The target is a DUF892 family protein from Micrococcaceae; the sequence used here may be just one domain of it.

Target sequence: MPHNTIDQMTLHRYLGEHLLGSESGLNHFKAAHHTWAGTAYADRFESLHRQVKDDQADLKRIMDRLGCRQRPLARLLAPVAKLAGHANPFNPLRMRKLAAAQVQLDVLTGLLNAKLRMWQTLLLMLPHDPRLDQALLQDLSHRAESQISQLKALSDETWPERFAPQEHENQEERRR

Starting binder, a 73-residue minibinder: LSVFSPEQQRRADRFMIISFVDYQAEQHNDPDIVAAQVVLLVEAFFPDYSEEKKRALIEEGFERVRRIARARR

Predicted structure:
């Protein structure tokens, strides 16, 4: 008879949905890096993509320790991913429009917030499952909070590009 | 980048909608504002989905908005 009060089928489903969401999140962070390519922001979006990828690797390790089954379809299909969207890896090209760029940033923030809540939920389960690593989960929570803060800073800094495209010509006149 | 099966893509789309609603509901107390943001999201991110598929995603978002609104009573 299990001593923990945690329904394992529900837990595995919960983590499986977050793993799927994290894969979608990696696609969207990659798209954001592409949206901002050639700007001063490109490296920061790439850094967030790498950080989220590292967090996913930790999630997979946690799921393995919890006995969750995983399907590693992503590695087998990675070369095809560039063709999966609208026959163009730049599906978010419409994100260059002002409103679409704001939605992109809000979507990314929502995904990071969902990830943070998952780490916090696992921390609440810590007394009930010795396979959970408190130090790792605390670190993952802090990393998620940092990622949300970095994205907020990017949102605050990119608003001139998102709301005033004609300002570039006025800025040149002002410098004269 | 990953390639999803059609079923995985539907689950990923739903996850994105729910995550977005949860975040927007933290920013806005008015459920009508959050519901309007769901419509904007679906039109911006899924322009090539059929109208039926878009409506299904919007309804997923609206159901989440309603659930949050009930919890706030």
């Amino acid at each position: 008879m299990p001593h923990n009060t945690i329904d394992q089928m529900t837990l595995h489903r919960y983590l499986g949905e977050h793993l799927l969401g994290s894969e979608s999140g990696l696609n969207h962070f990659k798209a954001a890096h592409h949206t901002w390519a050639g700007t001063a922001y490109a490296d920061r979006f790439e850094s967030l993509h790498r950080q989220v990828k590292d967090d996913q690797a930790d999630l997979k390790r946690i799921m393995d320790r919890l006995g969750c089954r995983q399907r590693p379809l992503a590695r087998l299909l990675a070369p095809v991913a560039k063709l999966a969207g609208h026959a163009n890896p730049f599906n978010p090209l419409r994100m260059r429009k002002l409103a679409a760029a704001q939605v992109q940033l809000d979507v990314l923030t929502g995904l990071l917030n969902a990830k943070l809540r998952m780490w916090q939920t696992l921390l609440l389960m810590l007394p009930h499952d010795p396979r959970l690593d408190q130090a790792l989960l605390q670190d993952l929570s802090h990393r998620a909070e940092s990622q949300i803060s970095q994205l907020k800073a990017l949102s605050d800094e990119t608003w001139p590009e998102r709301f005033a495209p004609q300002e570039h010509e006025n800025q040149e006149e002002r410098r004269r | 980048l990953s390639v999803f099966s059609p079923e995985q893509q539907r689950r990923a789309d739903r996850f994105m909608i729910i995550s977005f609603v949860d975040y927007q509901a933290e920013q806005h107390n008015d459920p009508d504002i959050v519901a309007a943001q769901v419509v904007l999201l679906v039109e911006a991110f899924f322009p090539d989905y059929s109208e039926e598929k878009k409506r299904a995603l919007i309804e997923e978002g609206f159901e989440r908005v309603r659930r949050i609104a009930r919890a706030r009573r």

The site is mostly helical, with one stretch running from target Glu17 to His28, another from Ala100 to Arg117, and a few loop residues alongside. The binder faces it with two helices and their adjoining loops. All structures and outcomes here are computed, not measured: the effect of each substitution is inferred from a prediction of the interface. Each trial starts from the best design so far, the incumbent, and is compared with it.

## Trial 1: positions 4 and 26

Binder Phe4 to Met and Glu26 to Ser are evaluated together. This binder is predicted to bind more strongly than the starting design.

Phe4, in the N-terminal loop, lies against target Leu20, Glu23 and Ser24, whereas Met4 keeps only Glu23. Glu26, in helix 1, hydrogen-bonds to target Asn113, and Ser26 has no lasting partner. Both positions lose contacts, so the contacts do not explain the gain, and neither substitution can be credited alone. Both are carried forward.

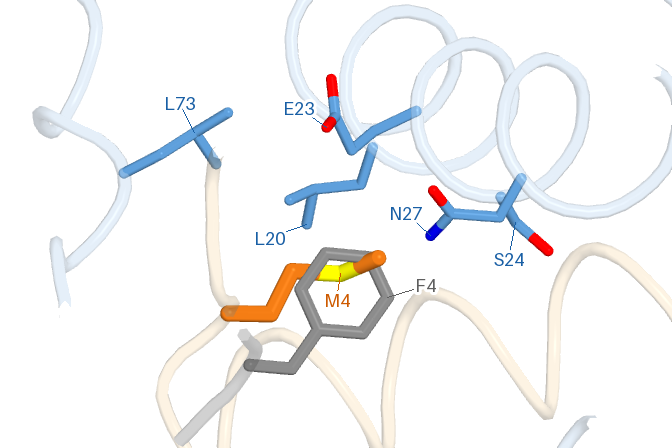
Binder Phe4 to Met near target Leu20, Glu23 and Ser24, with the old side chain in gray, the new one in orange and target residues in blue. These views use one predicted model apiece and draw its polar contacts as dashes; the text counts only contacts that most of the models share.

## Trial 2: positions 16 and 46

After binder Met16 to Leu and Phe46 to Trp, predicted affinity for the target is greatly reduced.

In helix 1, Leu16 meets the same target residues as Met16, His28 and Val107. Loop position 46 has no persistent target contact with either ring, and binder Leu40 newly reaches target Val103. None of this accounts for the drop. Branched leucine may fit less well than flexible methionine, or tryptophan may disturb the binder's loop. The incumbent stays.

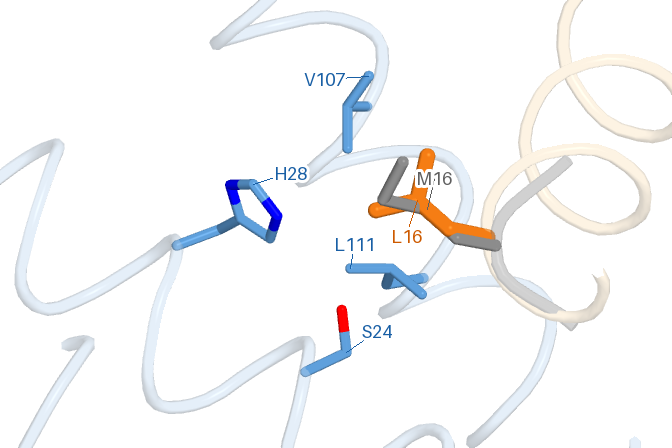
Binder Met16 to Leu, with target Ser24, His28, Val107 and Leu111.

## Trial 3: position 44

Modelled binding after binder Ala44 to Leu is better than that of the incumbent.

Ala44, in helix 2, only grazes target Ala100. Leu44 rests against both Ala100 and Val103, suggesting that the longer side chain fills a nonpolar space that a methyl group leaves open. Elsewhere, binder Ser19 gains contact with target Gly110, and binder Leu40 with Val103. Leu44 is carried forward.

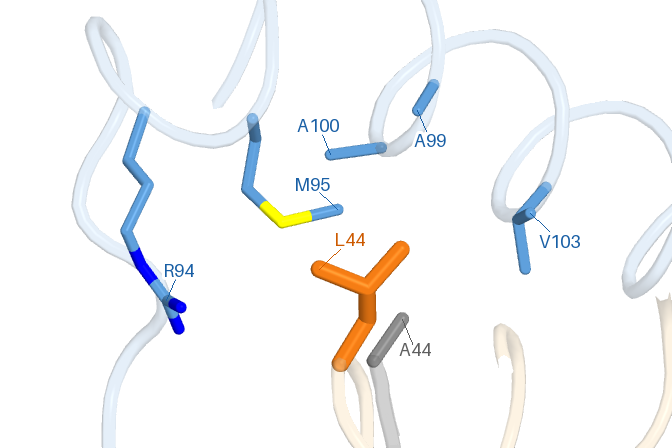
Binder Ala44 to Leu, with target Met95, Ala99, Ala100 and Val103.

## Trial 4: positions 3 and 41

In the variant with binder Val3 to Met and Leu41 to Met, predicted recognition of the target is essentially unchanged.

Val3, in the N-terminal loop, brushes target Ala74, Ala78 and Val80, while Met3 settles against Leu77. In helix 2, Met41 keeps the contact Leu41 makes with target Val103 and adds Val107. The pose also shifts. The added nonpolar contacts bring no net benefit, and neither substitution is kept.

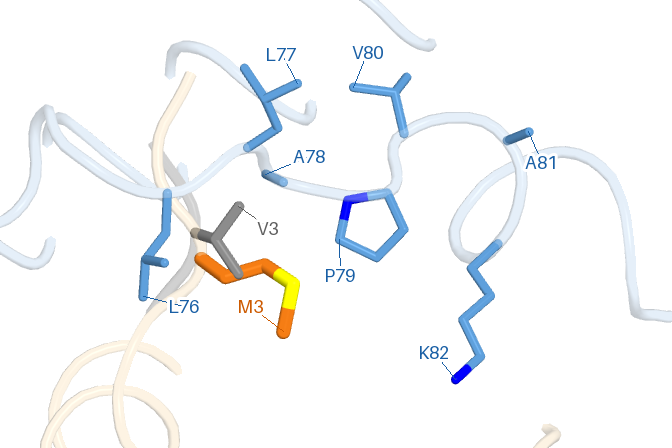
Binder Val3 to Met, with the target stretch from Leu76 to Lys82.

## Trial 5: position 15

Introduced into the incumbent, binder Phe15 to Leu is a large setback for predicted binding.

From helix 1, the Phe15 ring spans both helical stretches of the site, touching target Glu17, His18 and Gly21 on one side and Leu111 and Ala114 on the other. Leu15 retains only His18. Glycine and alanine leave room on a helix surface, and a broad, flat ring probably fills it in a way leucine cannot. Phe15 stays.

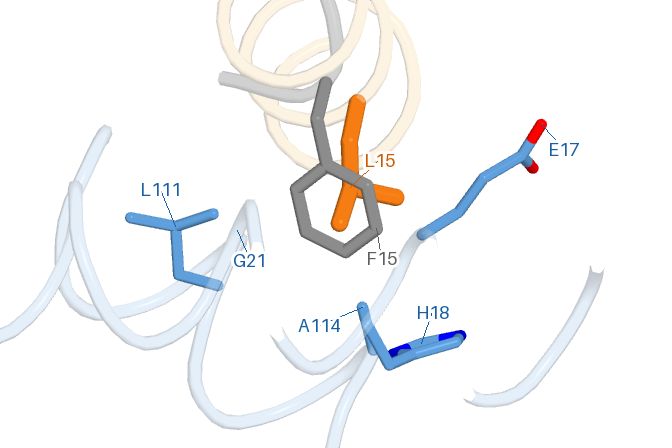
Binder Phe15 to Leu, with target Glu17, His18, Gly21, Leu111 and Ala114.

## Trial 6: positions 15 and 45

Binder Phe15 to Ala and Phe45 to Ile are evaluated next. This binder is predicted to bind far more weakly than the incumbent.

The variant cannot be placed reliably on the target, so its contacts are unknown. It lacks both the ring at 15 and the helix 2 ring that meets target His28, Val103, Gln104 and Val107. Given trial 5, Ala15 could be enough to cause the drop, leaving the cost of Ile45 undetermined. Both are discarded.

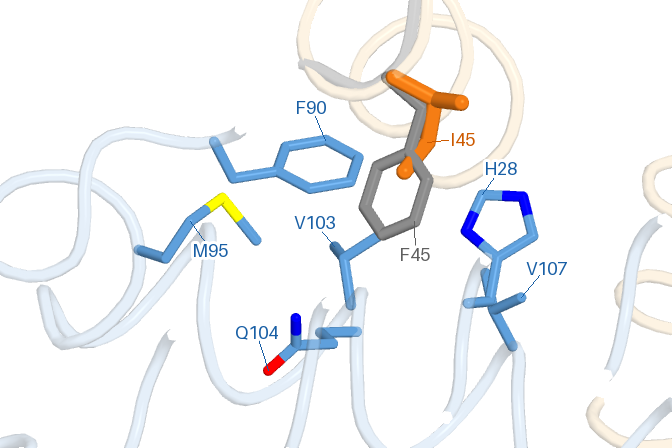
Binder Phe45 to Ile, laid onto the incumbent's pose, with target His28, Val103, Gln104 and Val107.

## Trial 7: positions 15 and 19

With binder Phe15 to Leu and Ser19 to Val, computed affinity falls sharply.

Ser19 sits one helical turn from Phe15, against target Gly110 and Leu111. No dependable pose emerges for the variant, although Leu15 alone still yielded one. Valine, branched close to the backbone, may crowd this spot, but Leu15 is already costly and valine is not tested alone. The incumbent stays.

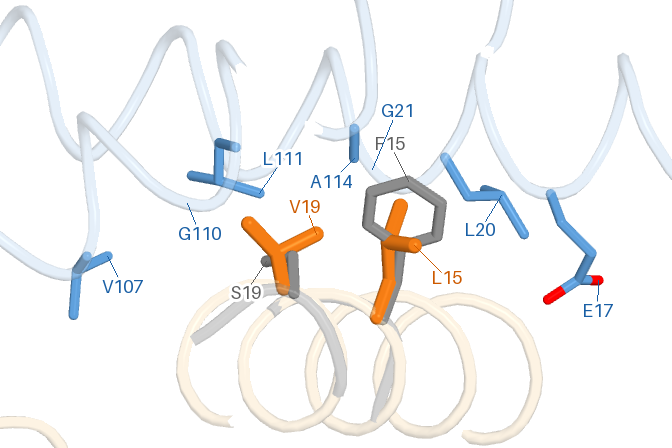
Binder Phe15 to Leu and Ser19 to Val, laid onto the incumbent's pose, with target Glu17, Gly21, Gly110, Leu111 and Ala114.

## Trial 8: positions 3 and 12

Predicted binding after binder Val3 to Leu and Ala12 to Phe is far worse than that of the incumbent.

Val3 only skims the target, while Ala12, in helix 1, lies against target Leu20. The variant's position is too uncertain to assign new contacts. Since position 3 accepted methionine in trial 4, a ring forced into alanine's small space is the likelier cause, though the pair does not prove it. Neither is kept.

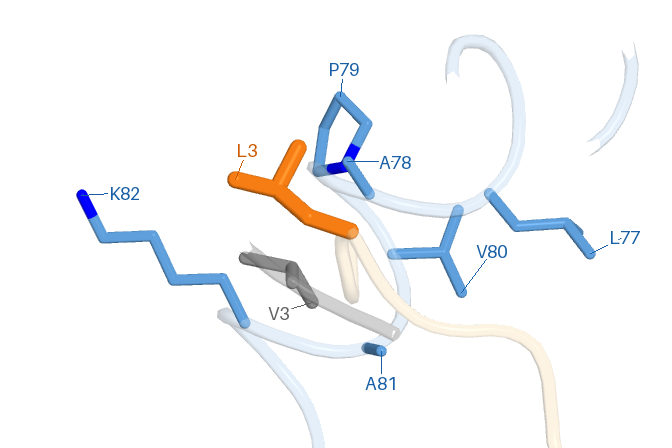
Binder Val3 to Leu, laid onto the incumbent's pose, with the target stretch from Leu77 to Lys82.

## Trial 9: position 11

In the binder Arg11 to Tyr variant, modelled recognition of the target is much poorer.

Arg11, in helix 1, forms a salt bridge with target Glu17 and leans on Leu20. Tyr11 keeps the Leu20 contact but has no positive charge to offer Glu17. The pose shifts, with binder Ala12 leaving Leu20 and binder Pro47 meeting target Arg94. The lost charge pair probably helped hold helix 1 in register. Arg11 stays.

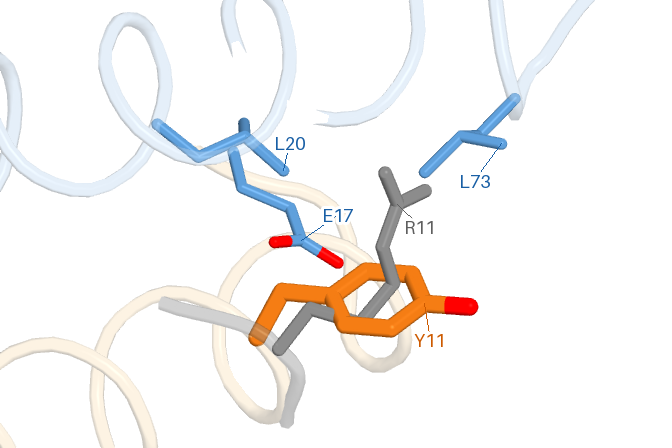
Binder Arg11 to Tyr, with target Glu17, Leu20 and Leu73.

## Trial 10: position 40

Binder Leu40 to Ile is a setback for predicted binding.

Leu40, in helix 2, sits against target Val103, which Ile40 scarcely reaches. The two side chains are the same size, but isoleucine branches nearer the backbone and apparently puts less bulk where Val103 can meet it. Leu40 stays.

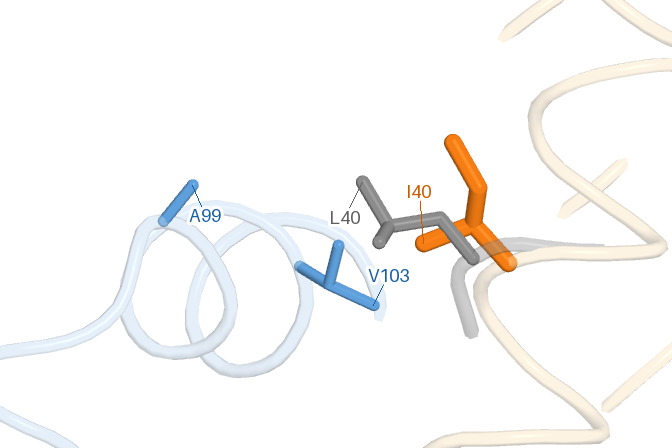
Binder Leu40 to Ile, with target Ala99 and Val103.

## Trial 11: positions 15 and 16

Binder Phe15 to Val and Met16 to Tyr are evaluated together. This binder is expected to bind far more weakly than the incumbent.

In the incumbent, Met16 touches target His28, Val107 and Leu111, next to the patch covered by Phe15. The variant has no trustworthy placement. Valine likely falls short of the ring's reach, as leucine did, so the effect of Tyr16 cannot be separated out. Both are discarded.

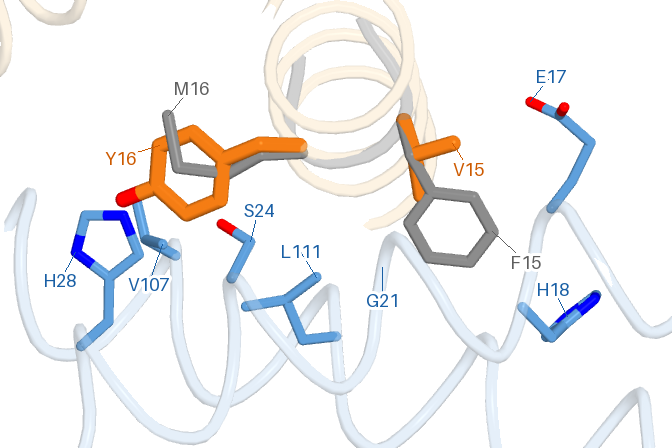
Binder Phe15 to Val and Met16 to Tyr, laid onto the incumbent's pose, with target His18, Gly21, His28, Val107 and Leu111.

## Trial 12: position 19

After binder Ser19 to Ala, predicted affinity is improved.

Ala19 touches target Gly110 and Leu111 just as Ser19 does, so any explanation lies beyond the contacts themselves. Alanine avoids burying a hydroxyl against a largely nonpolar surface, favors a helical backbone, and remains small enough for a close approach to glycine. Ala19 is carried forward.

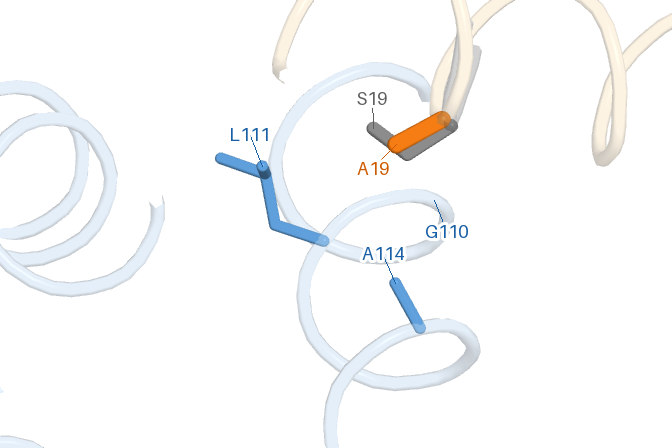
Binder Ser19 to Ala, with target Gly110, Leu111 and Ala114.

## Trial 13: position 8

Computed binding after binder Gln8 to Glu is about on par with that of the incumbent.

Near the start of helix 1, Glu8 keeps glutamine's contact with target Leu20 and adds a salt bridge to target Arg71, as the pose shifts. A charge pair at the edge of an interface competes with water, which may be why this one brings no clear gain. Gln8 stays.

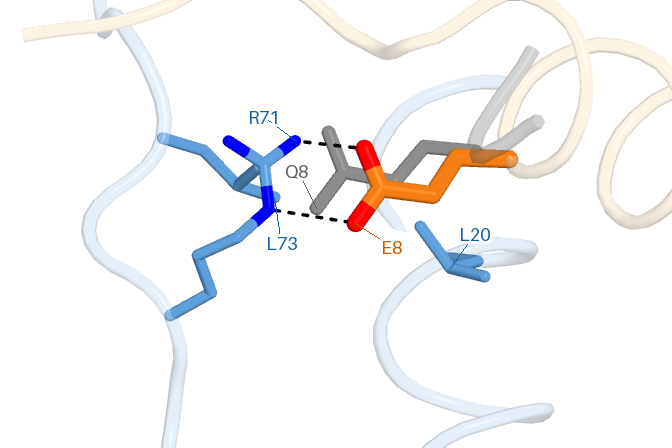
Binder Gln8 to Glu, with target Leu20, Arg71 and Leu73.

## Trial 14: positions 15 and 24

In the variant with binder Phe15 to Tyr and Gln24 to Tyr, predicted recognition is poorer.

Tyr15 keeps all the partners of Phe15 and adds a hydrogen bond to target His18. Further along helix 1, Tyr24 touches target Asp106 but loses the hydrogen bond Gln24 makes to it. The pose shifts: binder Leu41 gains target Val107, and binder Ala19 loses Gly110. The drop is milder than in the variants with no ring at 15, but either tyrosine could be responsible. Neither is kept.

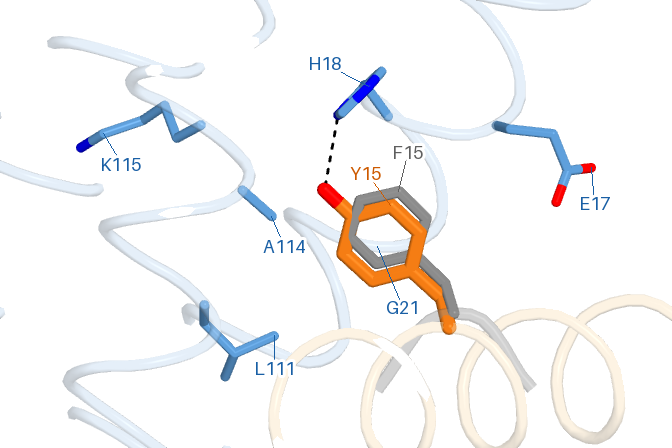
Binder Phe15 to Tyr, with target Glu17, His18, Gly21, Leu111 and Ala114.

## Trial 15: position 19

Introduced into the incumbent, binder Ala19 to Pro is a major setback for modelled binding.

Ala19 lies against target Gly110 and Leu111, while the proline variant finds no credible pose. Proline lacks the backbone amide hydrogen that a helix needs, so it probably distorts helix 1 in the middle of its binding face. Ala19 stays.

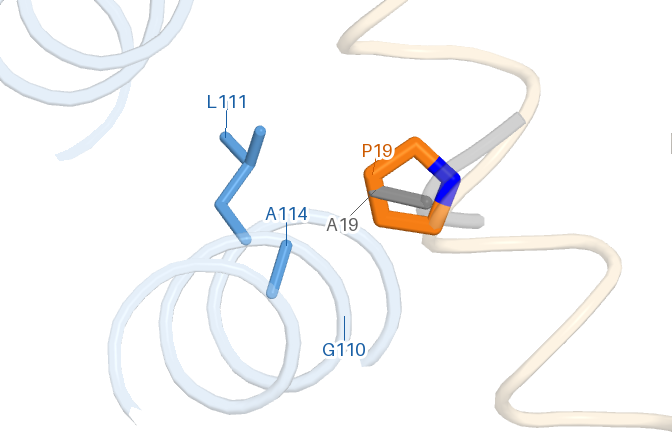
Binder Ala19 to Pro, laid onto the incumbent's pose, with target Gly110, Leu111 and Ala114.

## The resulting design

The best design comes from trial 12 and carries Phe4 to Met, Ser19 to Ala, Glu26 to Ser and Ala44 to Leu. It is predicted to bind far better than the start, with a confidently modelled interface.

Final sequence: LSVMSPEQQRRADRFMIIAFVDYQASQHNDPDIVAAQVVLLVELFFPDYSEEKKRALIEEGFERVRRIARARR

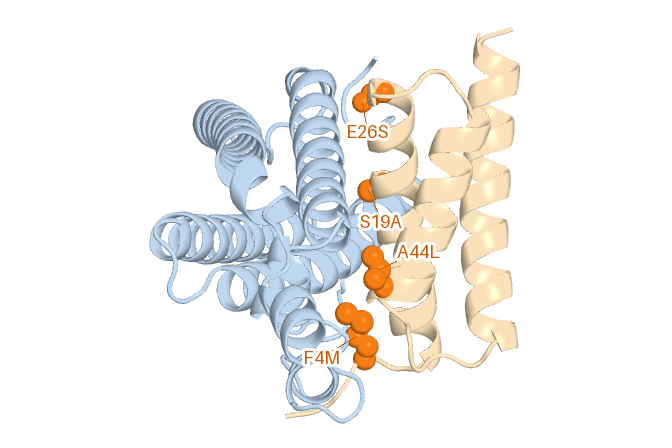
The whole final complex, with the target in pale blue, the binder in pale orange and the side chains that differ from the start as orange spheres.

## What this target wants

On binder helix 1, the predictions favor a ring at 15, with phenylalanine the best supported, bridging target His18 and Gly21 to Leu111 and Ala114. They also favor arginine at 11, paired with target Glu17, and a small, helix-forming alanine at 19, against Gly110 and Leu111. On helix 2, they favor leucines at 40 and 44 around target Val103.

Binder Met16, Phe45 and the Gln24 hydrogen bond to target Asp106 are sensible to retain, though each was changed only in a pair. Binder Phe20 and Tyr23, which cover target Val103 to Gly110, and the salt bridge from binder Asp22 to target Arg117 contribute contacts but are untested.

The predictions argue against aliphatic side chains at 15, tyrosine at 11, proline at 19, isoleucine at 40 and, less certainly, bulk at 12. Extra contacts from positions 3, 8 and 41 bring no clear predicted gain.